# A minibinder against an Rrf2 family regulator

The target is an Rrf2 family transcriptional regulator from Gammaproteobacteria: MKISSKARYAIQSMLQLALSPDARPVTLSQLTQQQGISPSYLEQLLAGLRGQTLVSGVRGPGGGYRLAKAADKISIEDIIIAVHEEHVIRPPKSQHEDSLYNDMWWDLSERLQSFLTGISLADLMAREDVQRHLHEQHLLKGRQPETMA

The starting binder is a 73-residue miniprotein with three helices: MTEEEKEEFVEKVERFVLLFEEQDRSLLSGDIDLIEELAEILEELEEWYDEVDPELGAKVWRRVQEKLAERRQ

In silico complex, binder last:
């Protein structure tokens, strides 16, 4: 299983919460519409995110989920840890724990972990999701054809 | 492991490390596609963890570190 399957859905959910207009809570139904996964699977991810104080629930009419911390204080590594309950990047239980080969695995894992720790949710918002958010708010269906790709 | 699998293992370790050496970790690291590529490479290497002879693994790691030292000139 790819490290990114749970992490991808969790990151995308966090971005959707972060981009919500006026920080309005986002319902489970709204979150599932974008991702095409079951509500129970997404609830499992949200429970992990809540357990690490990355999201909070809002009860009552107009409720749902919202960020519990500022986006610039939430790293991608924080999100990954929250939904995996353990470091999925760590090697499996190893019979070679004190070998140079095992040192390689810890070095590779540490490189990835350090990289992910250095990227905040705010960094992702500034690159891609700000543009998508602007398109969604403007309801830009039928964009001008001269914008090409 | 077959000779083809050994060569693939070496190539993936080298690619993983080289991606970190060639990337500016500041602004460009906000690319989700790069995050997924790095995670996929590491996951593929994890599938081989118990299949690779530790002595072979150590030789590969030493070779990778030597190549990186040469590139830094």
């Amino acid at each position: 299983m790819k490290i990114s399957s749970k992490a991808r859905y969790a990151i995308q959910s966090m971005l959707q919460l972060a981009l919500s207009p006026d920080a309005r809570p986002v319902t489970l139904s709204q979150l599932t519409q974008q991702q095409g996964i079951s509500p129970s699977y997404l609830e499992q991810l949200l429970a992990g995110l809540r357990g690490q104080t990355l999201v909070s629930g809002v009860r009552g009419p107009g409720g749902g989920y919202r960020l519990a911390k500022a986006a610039d204080k939430i790293s991608i590594e924080d999100i990954i840890i929250a939904v995996h309950e353990e470091h999925v990047i760590r090697p499996p239980k190893s019979q070679h724990e004190d070998s140079l080969y095992n040192d390689m695995w810890w070095d590779l894992s540490e490189r990835l972990q350090s990289f992910l720790t250095g990227i905040s949710l705010a960094d992702l918002m500034a690159r891609e999701d700000v543009q998508r958010h602007l398109h969604e708010q403007h309801l830009l269906k039928g964009r001008q054809p001269e914008t090409m790709a | 492991m077959t000779e083809e699998e050994k060569e693939e293992f070496v190539e993936k370790v080298e690619r993983f490390v080289l991606l970190f050496e060639e990337q500016d970790r500041s602004l460009l690291s906000g690319d989700i596609d790069l995050i997924e590529e790095l995670a996929e490479i590491l996951e593929e290497l994890e599938e081989w963890y118990d299949e690779v002879d530790p002595e072979l693994g150590a030789k590969v790691w030493r070779r990778v570190q030597e190549k990186l030292a040469e590139r830094r000139q």

The site combines the target's N-terminal region, a loop around I89 and P92, and a largely hydrophobic helical stretch from L100 to L116. All structures and binding effects here come from computer prediction, not measurement. Each round mutates the reference, meaning the best binder so far.

## The binder's first loop and the target's helical stretch

Problem (round 1): True or false: relative to the starting design, S29A is predicted to favor binding.

Solution: False; predicted binding is about the same. In the binder's first loop, S29 only grazes target I119, while alanine rests against it. Elsewhere, binder E21 loses its salt bridge to target R111. The starting design remains the reference.

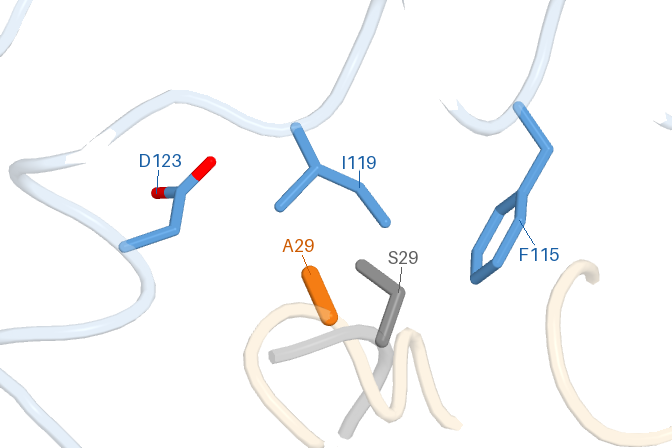
S29A near target F115, I119 and D123, with the old side chain gray, the new one orange and target residues blue. Throughout, dashed lines are the polar contacts of just the one model drawn; a bond that most other predictions lack is treated as absent in the text.

Problem (round 2): Is the variant with F20I, L28E and E46M predicted to bind more strongly?

Solution: Yes, it appears to. In helix 1, I20 keeps phenylalanine's contacts with target R111 and F115 but gives up L112. In the loop, L28 skims target R127, and E28 has no stable partner. In helix 2, M46 retains target W105 and adds P91, nonpolar rings that plausibly suit methionine better than glutamate. The credit cannot be divided, and all three mutations enter the reference.

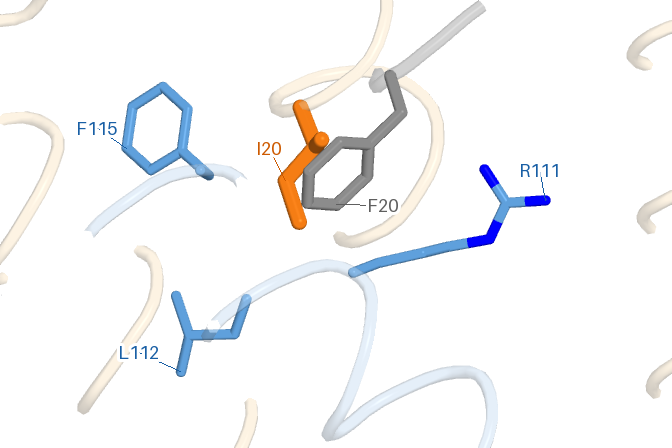
F20I beside target R111, L112 and F115.

## Binder helix 2 and its neighbors on helix 1

Problem (round 3): In the computational model, does L42Y tighten or loosen the complex?

Solution: It tightens the complex. From the middle of helix 2, L42 hardly reaches target V88, I89 and L112. Tyrosine lies against target I89, L108, S109 and L112 and hydrogen-bonds to the backbone of I89. Its ring seems to fill space that leucine leaves open, while its hydroxyl can satisfy an exposed backbone group. L42Y is carried forward.

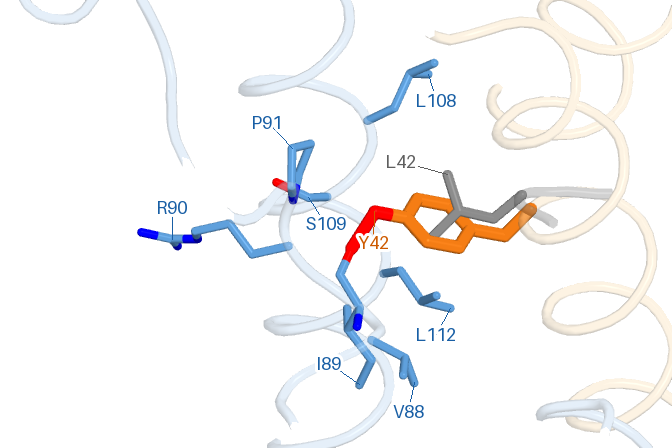
L42Y among target V88, I89, L108, S109 and L112.

Problem (round 4): Say whether A39P hurts or helps predicted binding.

Solution: It hurts. A39, in helix 2, touches target S4, whereas proline touches L112 instead, and binder I32 loses target R8 and I11. Proline lacks the amide hydrogen needed for helical hydrogen bonding, so it may distort this part of the binder. The reference keeps alanine.

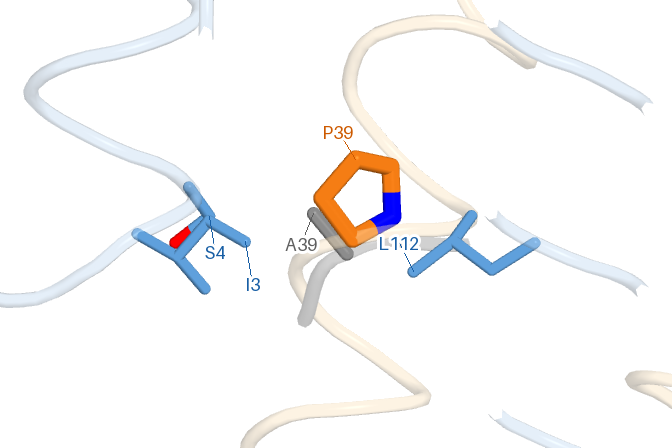
A39P near target I3, S4 and L112.

Problem (round 5): In which direction do F9R and L45W together push predicted binding?

Solution: Sharply downward. F9, in helix 1, leans on target M104 and W105, while arginine finds no lasting contact. In helix 2, L45 only brushes target W105 and L108, and tryptophan presses on both, plus M104. A charge beside this nonpolar patch or crowding by the large ring could be responsible. Neither mutation is kept.

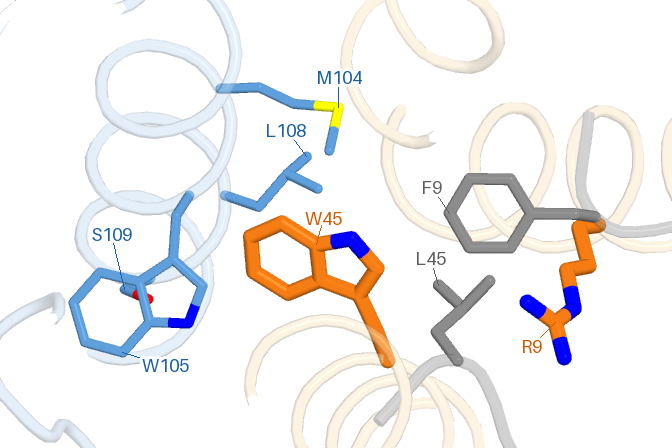
L45W and F9R with target M104, W105, L108 and S109.

Problem (round 6): True or false: relative to the reference, F9L with L38N is predicted to favor binding.

Solution: False; the pair is predicted to disfavor it strongly. L9 also loses target M104 and W105. N38, in helix 2, still meets target F115, but neighboring binder L34 no longer does. Asparagine is polar and a poor helix former, which may suit this spot badly, though its effect is not isolated. The reference stands.

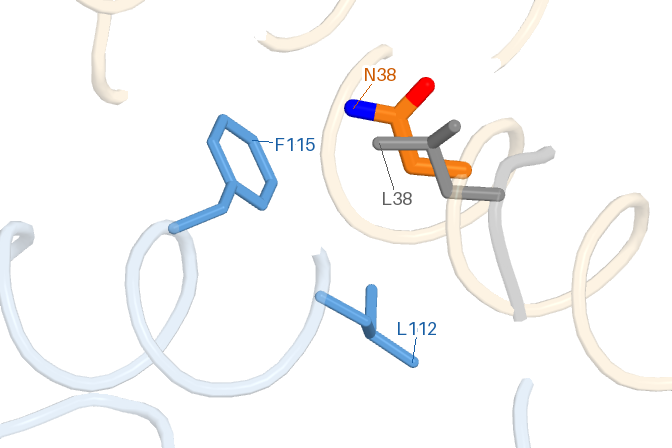
L38N beside target L112 and F115.

Problem (round 7): Is the variant with I20F and Y42L predicted to bind more strongly?

Solution: No, it appears to bind far more weakly. Both mutations restore starting residues. F20 spreads from target R111 onto L112 and F115, but L42 keeps only L112, giving up I89, L108, S109 and the backbone hydrogen bond. Given round 3, losing tyrosine probably explains at least part of the drop. I20 and Y42 stay.

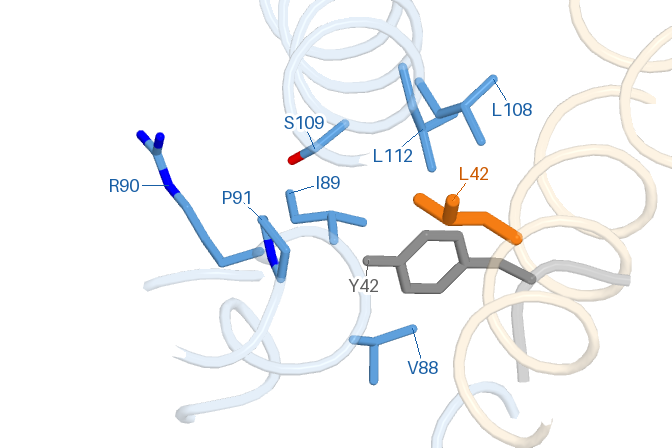
Y42L among target V88, I89, L108, S109 and L112.

## Binder helix 2 along the target's surface

Problem (round 8): In the computational model, do I35D and E43I tighten or loosen the complex?

Solution: They loosen it greatly, and the binder can no longer be placed reliably. In the reference, I35 sits among target I11, I76, L116 and I119, and E43 touches target K2 and I3 and hydrogen-bonds to the I3 backbone. Burying aspartate in that hydrophobic pocket should be costly, and an isoleucine side chain cannot hydrogen-bond. Either could explain the result, and both are discarded.

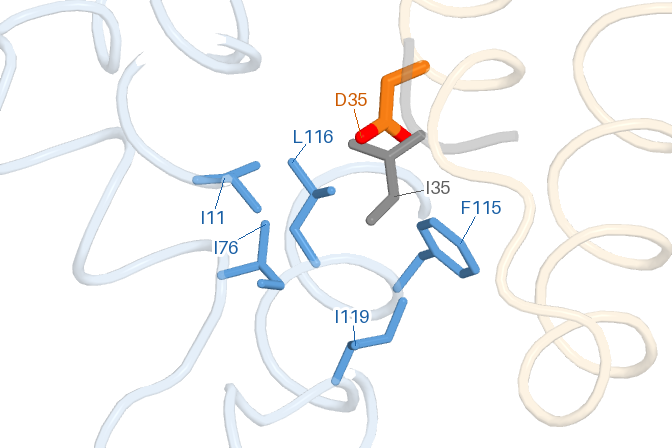
I35D with target I11, I76, F115, L116 and I119.

Problem (round 9): Say whether L38I with A39L hurts or helps predicted binding.

Solution: It helps. I38 contacts target F115 as leucine does. A39 reaches only target S4, while L39 extends to I80 and L112 too, and binder I20 and I35 gain contact with target F115. Leucine, which suits a helix far better than proline, plausibly fills a hydrophobic gap, although neither mutation is tested alone. Both join the reference.

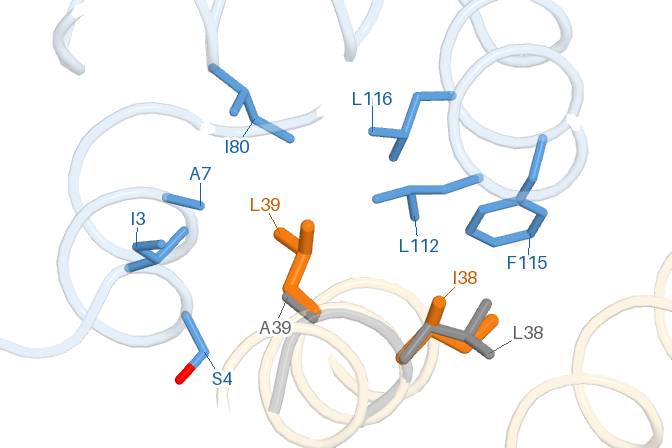
A39L and L38I with target S4, I80, L112 and F115.

Problem (round 10): In which direction do E36Q, V52F and V60W push predicted binding?

Solution: Steeply downward. In helix 2, Q36 stays against target S4 and R8, but a hydrogen bond replaces the salt bridge to R8. In the second loop, position 52 shifts from target W105 to Y101. In helix 3, W60 makes less contact with target M104 than valine does. The lost charge pair or the added bulk may be to blame, and all three are dropped.

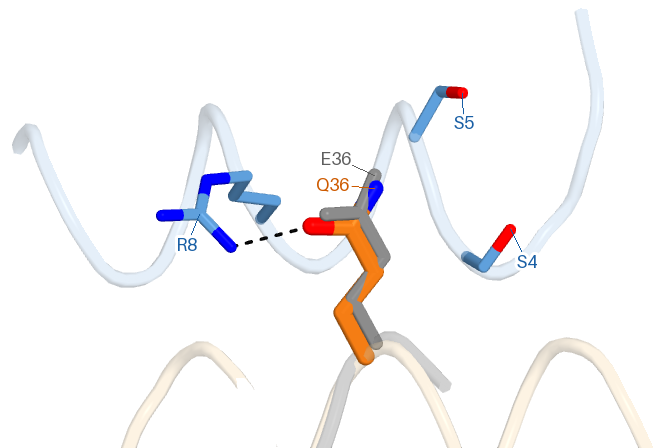
E36Q beside target S4, S5 and R8.

Problem (round 11): True or false: V17E, I35Q and Y49M together are predicted to favor binding.

Solution: False; predicted binding falls greatly, with no trustworthy arrangement of the complex. In the reference, V17 on helix 1 touches target R111, and I35 contacts target I76, F115 and I119. Y49, late in helix 2, nestles among target P91, S94, Y101 and W105 and hydrogen-bonds to the P92 backbone. Glutamine puts a polar group at the hydrophobic pocket, and methionine lacks tyrosine's ring and hydroxyl, so several causes are plausible. The reference is unchanged.

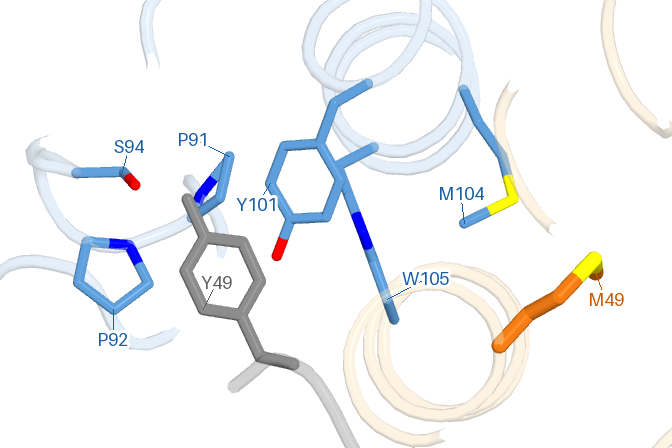
Y49M, with the variant laid onto the earlier design's pose, near target P91, P92, S94, Y101 and W105.

## Binder helix 1, helix 3 and the first loop

Problem (round 12): Is the V17L variant predicted to bind more strongly?

Solution: No, it appears comparable. Both side chains touch target R111, so the extra carbon reaches no new partner. The salt bridges from binder E21 to target R111 and binder E40 to target K2 disappear without an evident cost. V17 stays.

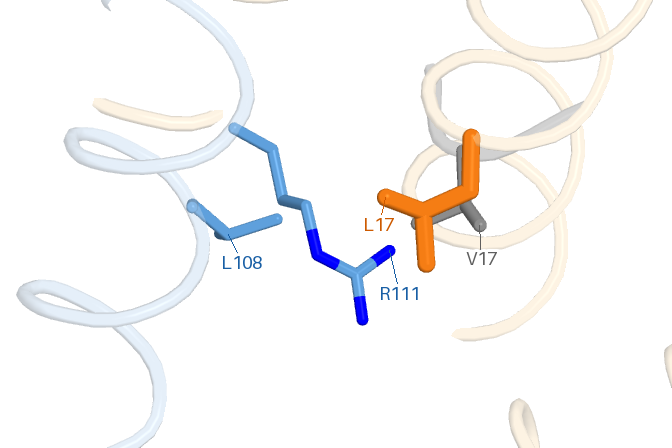
V17L near target L108 and R111.

Problem (round 13): In the computational model, does A58M tighten or loosen the complex?

Solution: Neither; modelled binding barely changes. A58, in helix 3, touches target L100, while the longer, flexible methionine settles on no target residue. That small contact seems to contribute little, and the reference keeps A58.

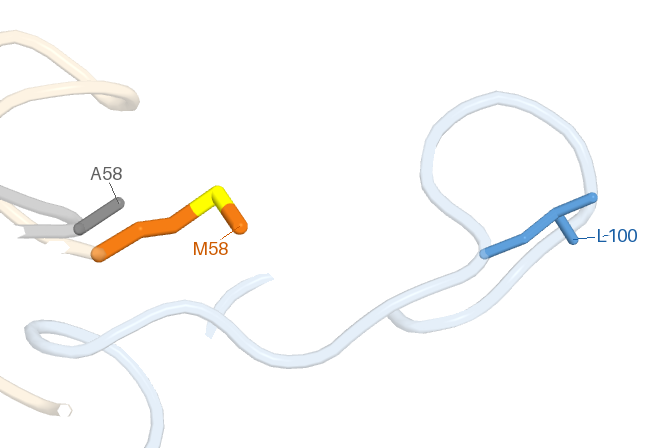
A58M near target L100.

Problem (round 14): Say whether E28D hurts or helps predicted binding.

Solution: Neither. In the present reference, unlike in round 2, E28 forms a salt bridge with target R127. Aspartate has the same charge but is shorter and scarcely reaches it. This loop's charge pair appears dispensable, perhaps because water competes for it. E28 is retained.

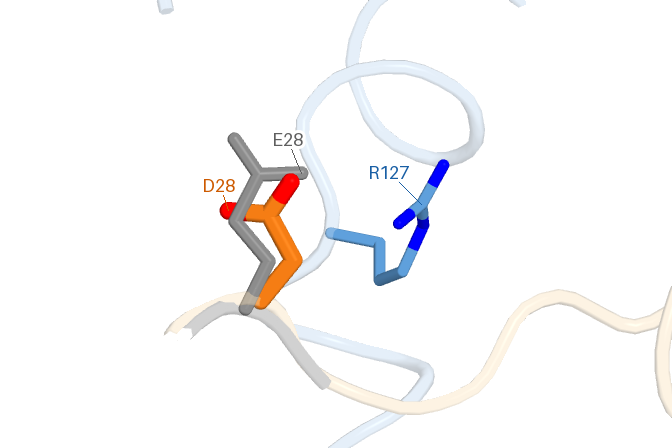
E28D near target R127.

## The target's W105 patch and the pocket at I119

Problem (round 15): In which direction do F9V and M46F push predicted binding?

Solution: Nowhere; it stays roughly put. V9 loses target M104 and W105, while F46 keeps methionine's contacts with target P91 and W105. Either F46 compensates, or the F9 contacts matter little. Their loss alone therefore need not explain rounds 5 and 6. Neither mutation is adopted.

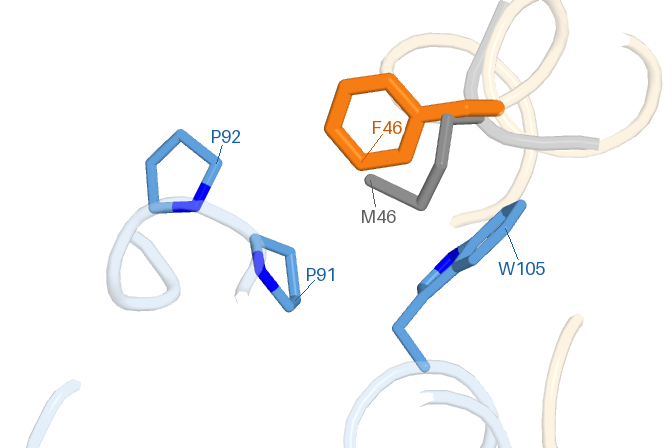
M46F with target P91, P92 and W105.

Problem (round 16): True or false: relative to the reference, I35L with E43F is predicted to favor binding.

Solution: False; predicted binding is much weaker. L35 keeps target F115 but trades I76 and I119 for L124. F43 touches target I3, S4 and V88 but loses the hydrogen bond to the I3 backbone. The pocket may need isoleucine's shape, or the hydrogen bond may be important; this pair cannot separate the two. Both mutations are rejected.

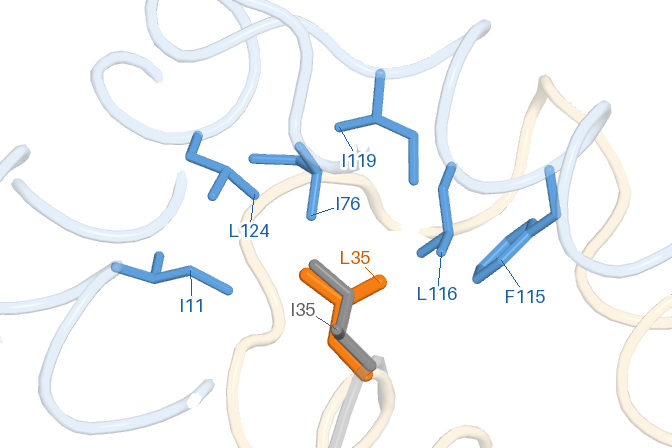
I35L among target I76, F115, I119 and L124.

## The interface as a whole

The best design comes from round 9 and is predicted to bind far better than the start. It carries F20I, L28E, L38I, A39L, L42Y and E46M, and its modelled interface is confident.

Its sequence is: MTEEEKEEFVEKVERFVLLIEEQDRSLESGDIDLIEEILEIYEELMEWYDEVDPELGAKVWRRVQEKLAERRQ

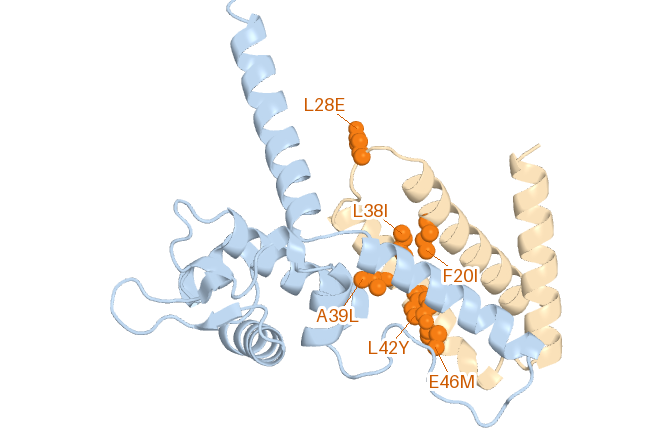
The whole final complex, with the target pale blue, the binder pale orange and side chains that differ from the start as orange spheres.

The predictions favor a binder whose helix 2 carries the interface. The clearest preference is tyrosine over leucine at 42, covering target L108 and L112 while hydrogen-bonding to the I89 backbone. Evidence from combined mutations favors nonpolar side chains around it: isoleucine at 35 for target I76, F115 and I119, isoleucine at 38 for F115, leucine at 39 for I80 and L112, and methionine or possibly phenylalanine at 46 for P91 and W105.

The predictions also support keeping binder E36 for target R8, binder E43 for the target I3 backbone and binder Y49 for the target's P92 loop, though none is tested alone. Conservative changes at binder positions 17, 28 and 29, and methionine at 58, make little difference.

The predictions argue against proline at 39. Less certainly, they argue against polar side chains at 35 or 38, leucine at 35, arginine at 9 and extra aromatic bulk at 45, 52 or 60.